# Design review: a nanobody against a Fis-like protein

The surface covered by this nanobody was largely helical, combining hydrophobic side chains with an aspartate and a neighbouring loop histidine. It belonged to a putative Fis-like DNA-binding protein from Pseudomonadota.

Target sequence: MQSDGKLSLAVRESLDEYFTHLDGQPPHAIYDMVLGCVEKPMLEYVLNKVGGNQSKAAEMLGINRNTLRKKMAIYGLE

Starting nanobody: QVQLQESGGGLVQPGGSLRLSCAASGFTFSILVMRWYRQAPGEEREFVAFITRITGVINYADSVKGRFTISRDNGKNTLYLQMNSLKPEDTAVYFCVAQEGLRPGSWGQGTQVTVSS

Backbone model:
Amino acid sequence: MQSDGKLSLAVRESLDEYFTHLDGQPPHAIYDMVLGCVEKPMLEYVLNKVGGNQSKAAEMLGINRNTLRKKMAIYGLE
Amino acid sequence: QVQLQESGGGLVQPGGSLRLSCAASGFTFSILVMRWYRQAPGEEREFVAFITRITGVINYADSVKGRFTISRDNGKNTLYLQMNSLKPEDTAVYFCVAQEGLRPGSWGQGTQVTVSS
């Protein structure tokens, strides 16, 4: 196991639990499920830190403003 | 949390078409993956198709490829399944399933599709 910290461990543990409970079903769409679990709280945190200012949030996140807006729509953060 | 209601099922002749709808309500912004499953009498549930929101990936079971099309209208929180070239083997109750993160998915009550002469 890499000693990469809490986030990496949480992802691995969550996936271990997911695979344990598949109950004979094939796994599907892991990428979206994991990405959503990480991406949404990251966006919420940064937006809160900058008081909802999307330009400042985009700069802090290192993504362009249009990308941030699209992600906010996906997660209902508008 | 999320409530799902399927509609659009019915009786159709072989070779015919149906369009299924699944309306989602409640906490819909947590839904990143939506799926269709089906279950014929006396059989286990069978995967039909899924669509993802973040990456936009669509996938089908081999048995329905080329005949079924899954789509999603995020503005109406509605999932669709266009079913063409229907066969008697497609007869089943069709279920809409919404996935919230890595937890088990939420299931609708299903809609009956019957393909018969």

Numbering is sequential along each chain, without an antibody scheme. Initially, the binder's CDR2 loop gathered around target Asp32, CDR1 reached target Ala29, Gly36 and Tyr75, and CDR3 covered a patch around target Tyr18 and Met33.

All structures and effects on binding were computed, not measured. Each variant was built on the best design so far, the incumbent, and compared with it.

## Around target Asp32 and His28

Thr52Ser altered a CDR2 threonine that rested against target Asp32. The result was predicted to be a worse binder. No reliable pose emerged, but serine keeps threonine's hydroxyl, so the missing methyl may have supported packing or loop shape.

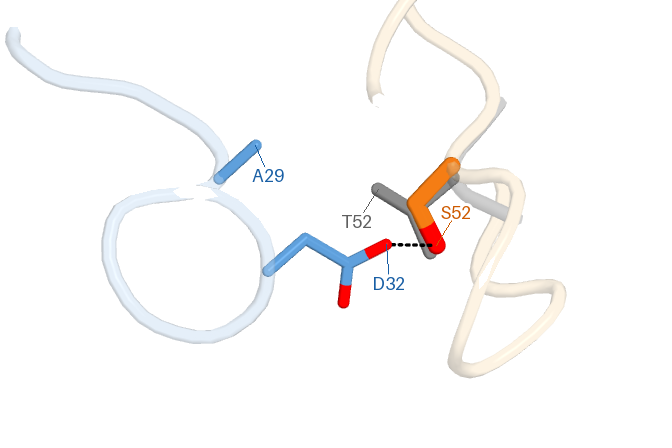
Thr52Ser, with the old side chain in gray, the new one in orange, and target Ala29 and Asp32 in blue. These views use one predicted model apiece and draw its polar contacts as dashes; only those that persist from model to model count as bonds in the text.

Arg35Asn replaced a CDR1 arginine that only grazed target His28. Under this mutation, predicted affinity moved upward, and the variant became the incumbent. Asn35 hydrogen-bonded to His28, while binder Arg53 lost its bond to the backbone of target Ala73. A short, neutral amide probably fitted beside the histidine more easily than a long cation.

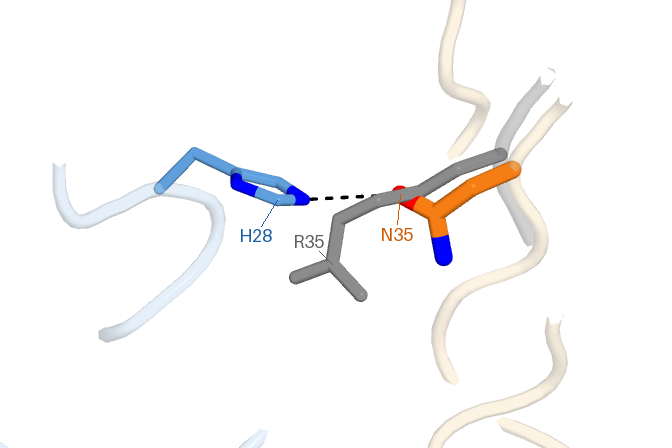
Arg35Asn beside target His28.

Ile54Pro changed a CDR2 residue that contacted target Asp32, Leu35 and Tyr75 and bonded to Asp32 through its backbone. Modelled in complex, the variant seemed a weaker binder. Proline kept the packing and added target Ile74, and binder Pro104 reached target Tyr18 and His21, but the backbone bond disappeared. Proline has no amide hydrogen to donate, a loss that likely outweighed the extra contacts.

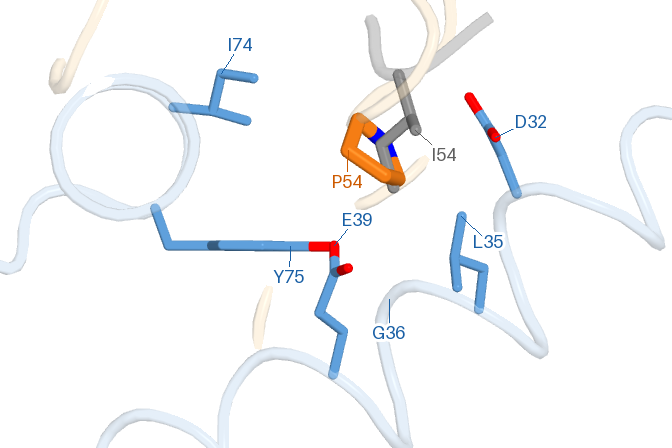
Ile54Pro among target Asp32, Leu35, Ile74 and Tyr75.

Thr52Val exchanged the hydroxyl of the threonine lying against target Asp32 for a methyl. In brief, the prediction was far worse. The complex could not be modelled with confidence. Since valine nearly matches threonine in shape, the hydroxyl probably mattered, perhaps by organising the loop beside the aspartate.

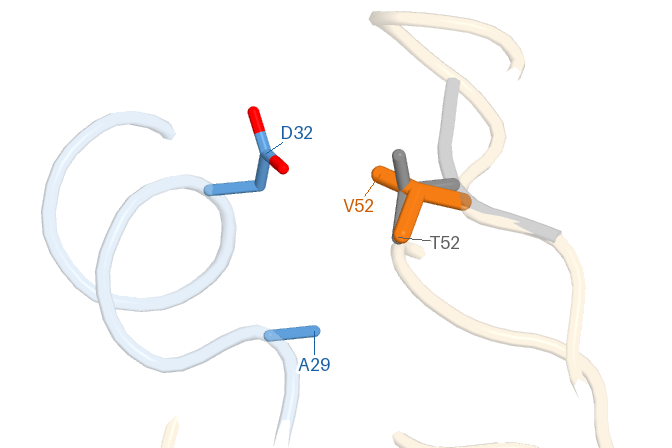
Thr52Val near target Ala29 and Asp32.

Phe50Gly removed a CDR2 ring that leaned on target His28. Modelling suggested that the binder lost affinity. Glycine made no consistent target contact, and a new contact between binder Thr52 and target Ala29 apparently could not make up for leaving the histidine less covered.

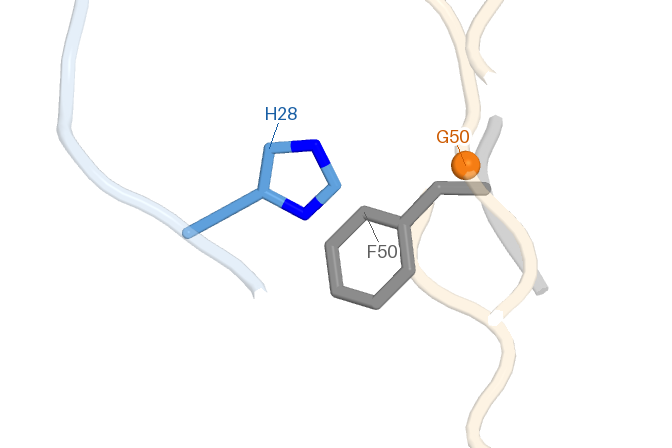
Phe50Gly beside target His28.

## CDR1 and CDR2 along the target helices

Val33Met lengthened a CDR1 side chain that touched target Ala29. This was probably a worse binder, by the computation. With no dependable pose, the cause remained uncertain, though the space may have suited only a compact side chain.

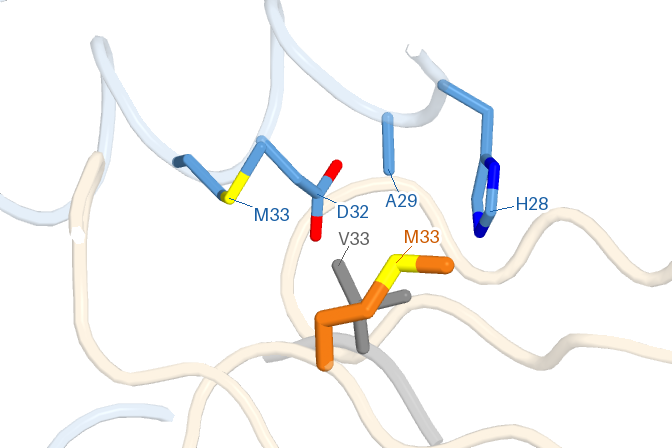
Val33Met with target His28, Ala29, Asp32 and Met33.

Phe29Tyr/Thr55Leu changed two loops. Binder Phe29 had brushed target Lys40 and Tyr75, while Thr55 had contacted target Tyr31 and Asp32, bonding to the latter through both backbone and side chain. Predicted affinity hardly moved, and the incumbent stayed. Tyr29 settled against target Tyr75 and Gly76, Leu55 lost only the side-chain bond, and binder Leu32 gained contact with target Asp32. Gains and losses may have cancelled, or neither mutation mattered much.

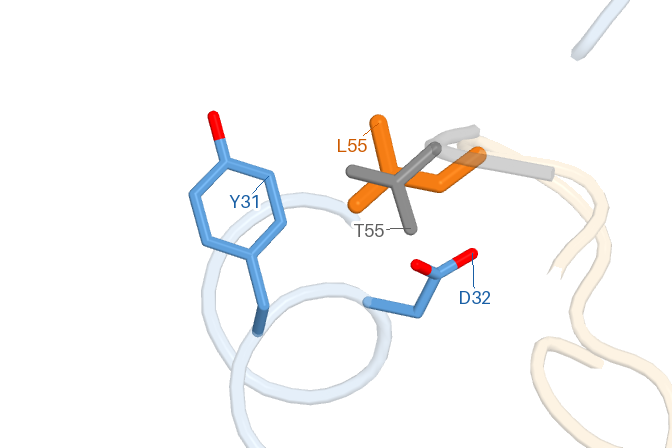
Thr55Leu beside target Tyr31 and Asp32.

Ile54Tyr put an aromatic ring where isoleucine had met target Asp32, Leu35 and Tyr75. The modelled variant appeared a much weaker binder. It had no convincing pose; the ring may have been too bulky to let the backbone keep its bond to Asp32.

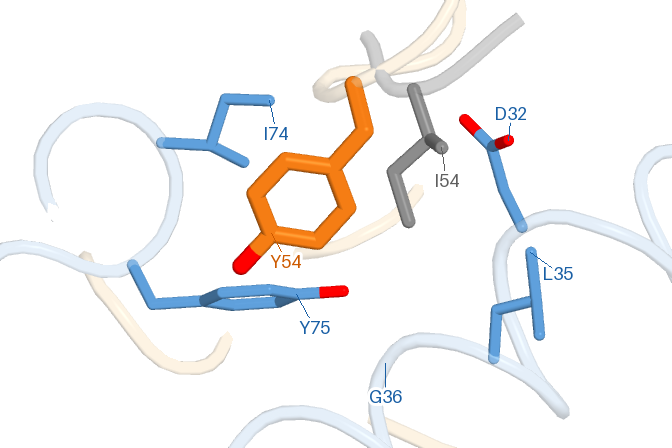
Ile54Tyr among target Asp32, Leu35, Ile74 and Tyr75.

Arg53Leu/Arg103Leu replaced two binder arginines. The first touched target Ile74 and made a backbone bond to Asp32; the second, in CDR3, had no lasting target contact. In a word, the prediction was better, and both mutations were carried forward. Leu53 kept the same contacts, Leu103 still made no steady ones, and binder Phe29 gained target Gly36, Cys37 and Pro41. Leucine may have suited the nonpolar Ile74, or reduced positive charge may have helped, but neither mutation was tested alone.

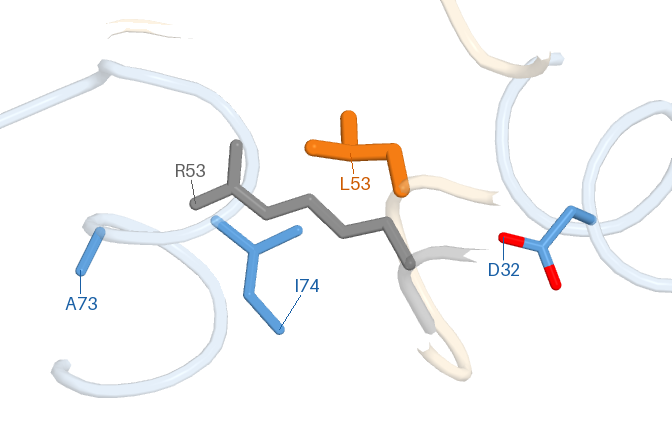
Arg53Leu with target Asp32, Ala73 and Ile74.

Val33Leu/Asn35Arg/Thr55Ser altered the binder's valine on target Ala29 and Met33, its asparagine bonded to His28, and its threonine on Tyr31 and Asp32. Modelling suggested a large loss of affinity. Leu33 traded Met33 for His28, Arg35 merely skimmed His28, and Ser55 kept its hydrogen bonds but lost its packing. Binder Phe29 also left target Pro41. Several small losses of fit may have added up.

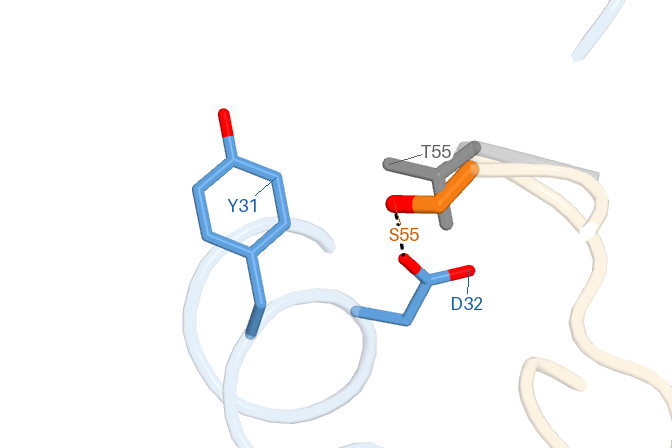
Thr55Ser beside target Tyr31 and Asp32.

## The CDR3 patch and the CDR1 edge

Thr55Val/Leu102Tyr changed the threonine bonded to target Asp32 and the CDR3 leucine nestled among target Ser14, Leu15, Tyr18, Met33 and Val34. The pair was predicted to make a far worse binder. No trustworthy pose was obtained. Because an earlier variant had tolerated losing the Thr55 hydroxyl, crowding by tyrosine was a plausible cause, though an unproven one.

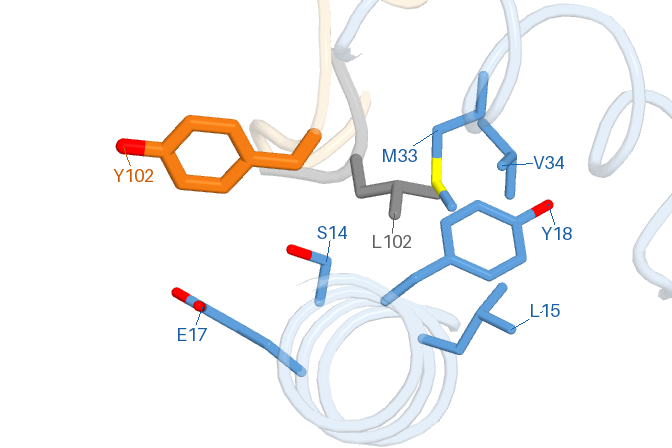
Leu102Tyr among target Ser14, Leu15, Tyr18, Met33 and Val34.

Phe29Ser removed a CDR1 ring that by then lay across target Gly36, Cys37, Lys40 and Pro41. Computed affinity stayed about level, and the mutation was not adopted. Serine retained only a glancing contact with Lys40, suggesting that the ring's packing had brought little net benefit.

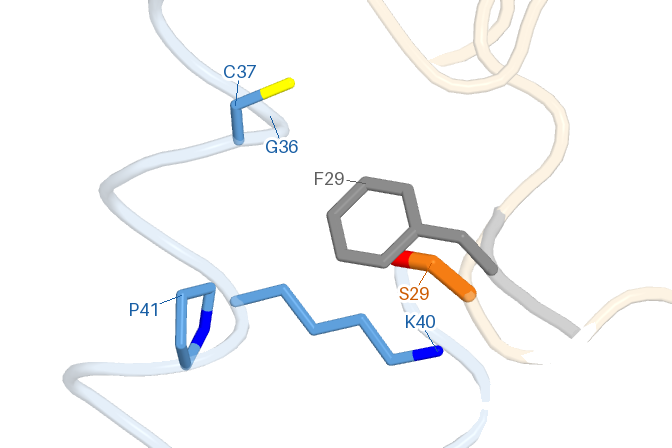
Phe29Ser with target Gly36, Cys37, Lys40 and Pro41.

## The target's His28 loop and adjoining helix

Val33Leu/Phe50Tyr/Thr55Ser changed the binder's valine on target Ala29 and Met33, its ring on His28, and its threonine on Tyr31 and Asp32. In the modelled complex, this seemed a weaker binder. Leu33 added His28, Tyr50 stayed against it, and binder Asn35 lost its bond to it. Ser55 again kept its bonds without packing. Crowding at the histidine or looser packing by serine could have been responsible.

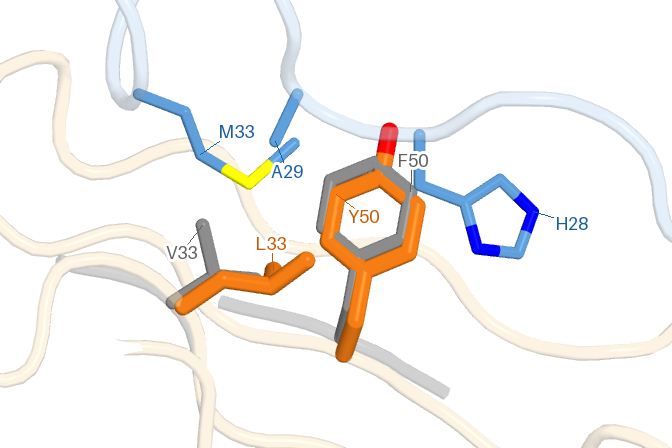
Val33Leu/Phe50Tyr with target His28, Ala29 and Met33.

Leu32Gln/Thr52Arg/Leu53Phe replaced the binder's leucine on target Met33 and Gly36, its threonine on Asp32, and the leucine that touched Ile74 and bonded to Asp32. Summed up, the prediction was much worse. No pose was secure enough to interpret. Arginine at the sensitive position 52 was a reasonable suspect, but the other mutations could also have contributed.

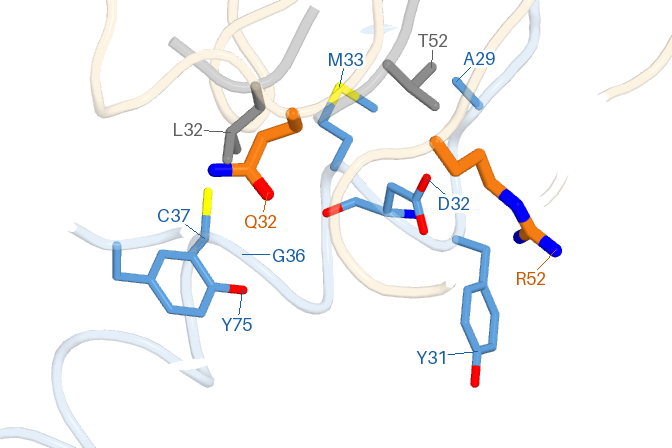
Leu32Gln/Thr52Arg with target Ala29, Asp32, Met33 and Gly36.

Phe29Ser/Phe50Tyr/Gly101Ser changed the binder's ring near target Lys40, its ring on His28, and a CDR3 glycine in faint contact with target Met33 and Cys37. Modelling suggested that the binder gained affinity, and all three mutations entered the incumbent. Ser29 grazed Lys40, while Tyr50 and Ser101 kept their predecessors' contacts. The contacts did not explain the gain. Phe29Ser alone had been neutral, which pointed to the other mutations or to the combination.

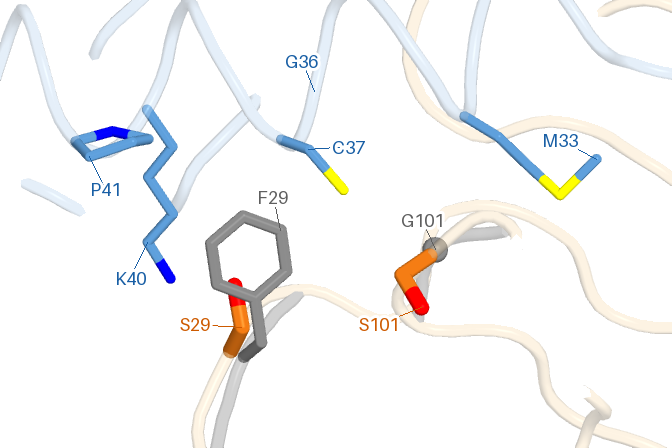
Phe29Ser/Gly101Ser with target Met33, Gly36, Cys37, Lys40 and Pro41.

Asn35Arg restored the original arginine in place of the asparagine bonded to target His28. It was predicted to be a worse binder. Arginine here both bonded to and pressed against His28, so asparagine's advantage probably lay in its size or neutrality rather than in the hydrogen bond alone.

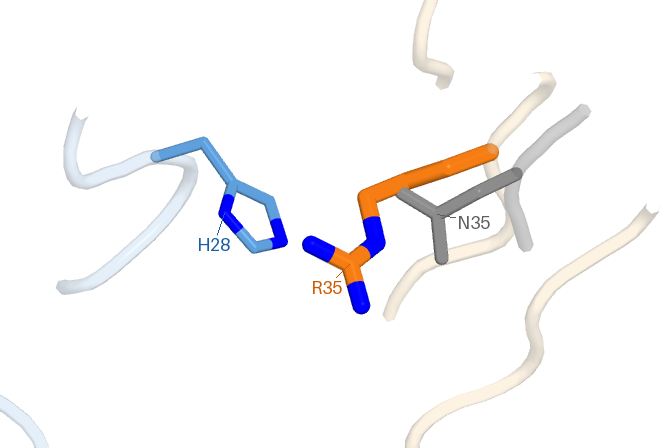
Asn35Arg beside target His28.

## The interface as a whole

The best design carried Phe29Ser/Arg35Asn/Phe50Tyr/Arg53Leu/Gly101Ser/Arg103Leu. It was predicted to bind far better than the start, with a confidently modelled interface that also included a hydrogen bond from binder Ser30 to target Lys40.

Final nanobody: QVQLQESGGGLVQPGGSLRLSCAASGFTSSILVMNWYRQAPGEEREFVAYITLITGVINYADSVKGRFTISRDNGKNTLYLQMNSLKPEDTAVYFCVAQESLLPGSWGQGTQVTVSS

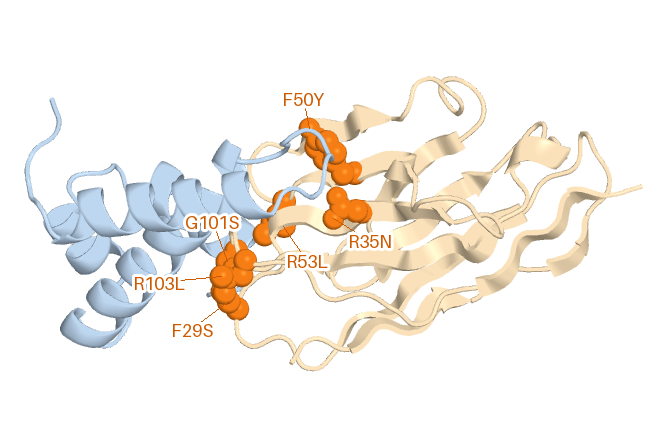
The final complex, with the target in pale blue, the binder in pale orange, and side chains that differ from the start as orange spheres.

The predictions favored a CDR2 that held target Asp32 through the backbone of binder positions 53 to 55, with threonine at 52 and isoleucine at 54. At target His28, they favored a small, neutral amide at binder position 35 and an aromatic ring at 50. Aliphatic binder residues Leu32, Val33 and Leu102 covered the hydrophobic surface around target Met33, whereas binder position 29 needed no ring.

In the binder, the predictions argued against serine or valine at 52, proline or tyrosine at 54, methionine at 33, arginine at 35 and glycine at 50. Leucine at 33, serine at 55 and tyrosine at 102 also warranted caution, although each was tested only in combination.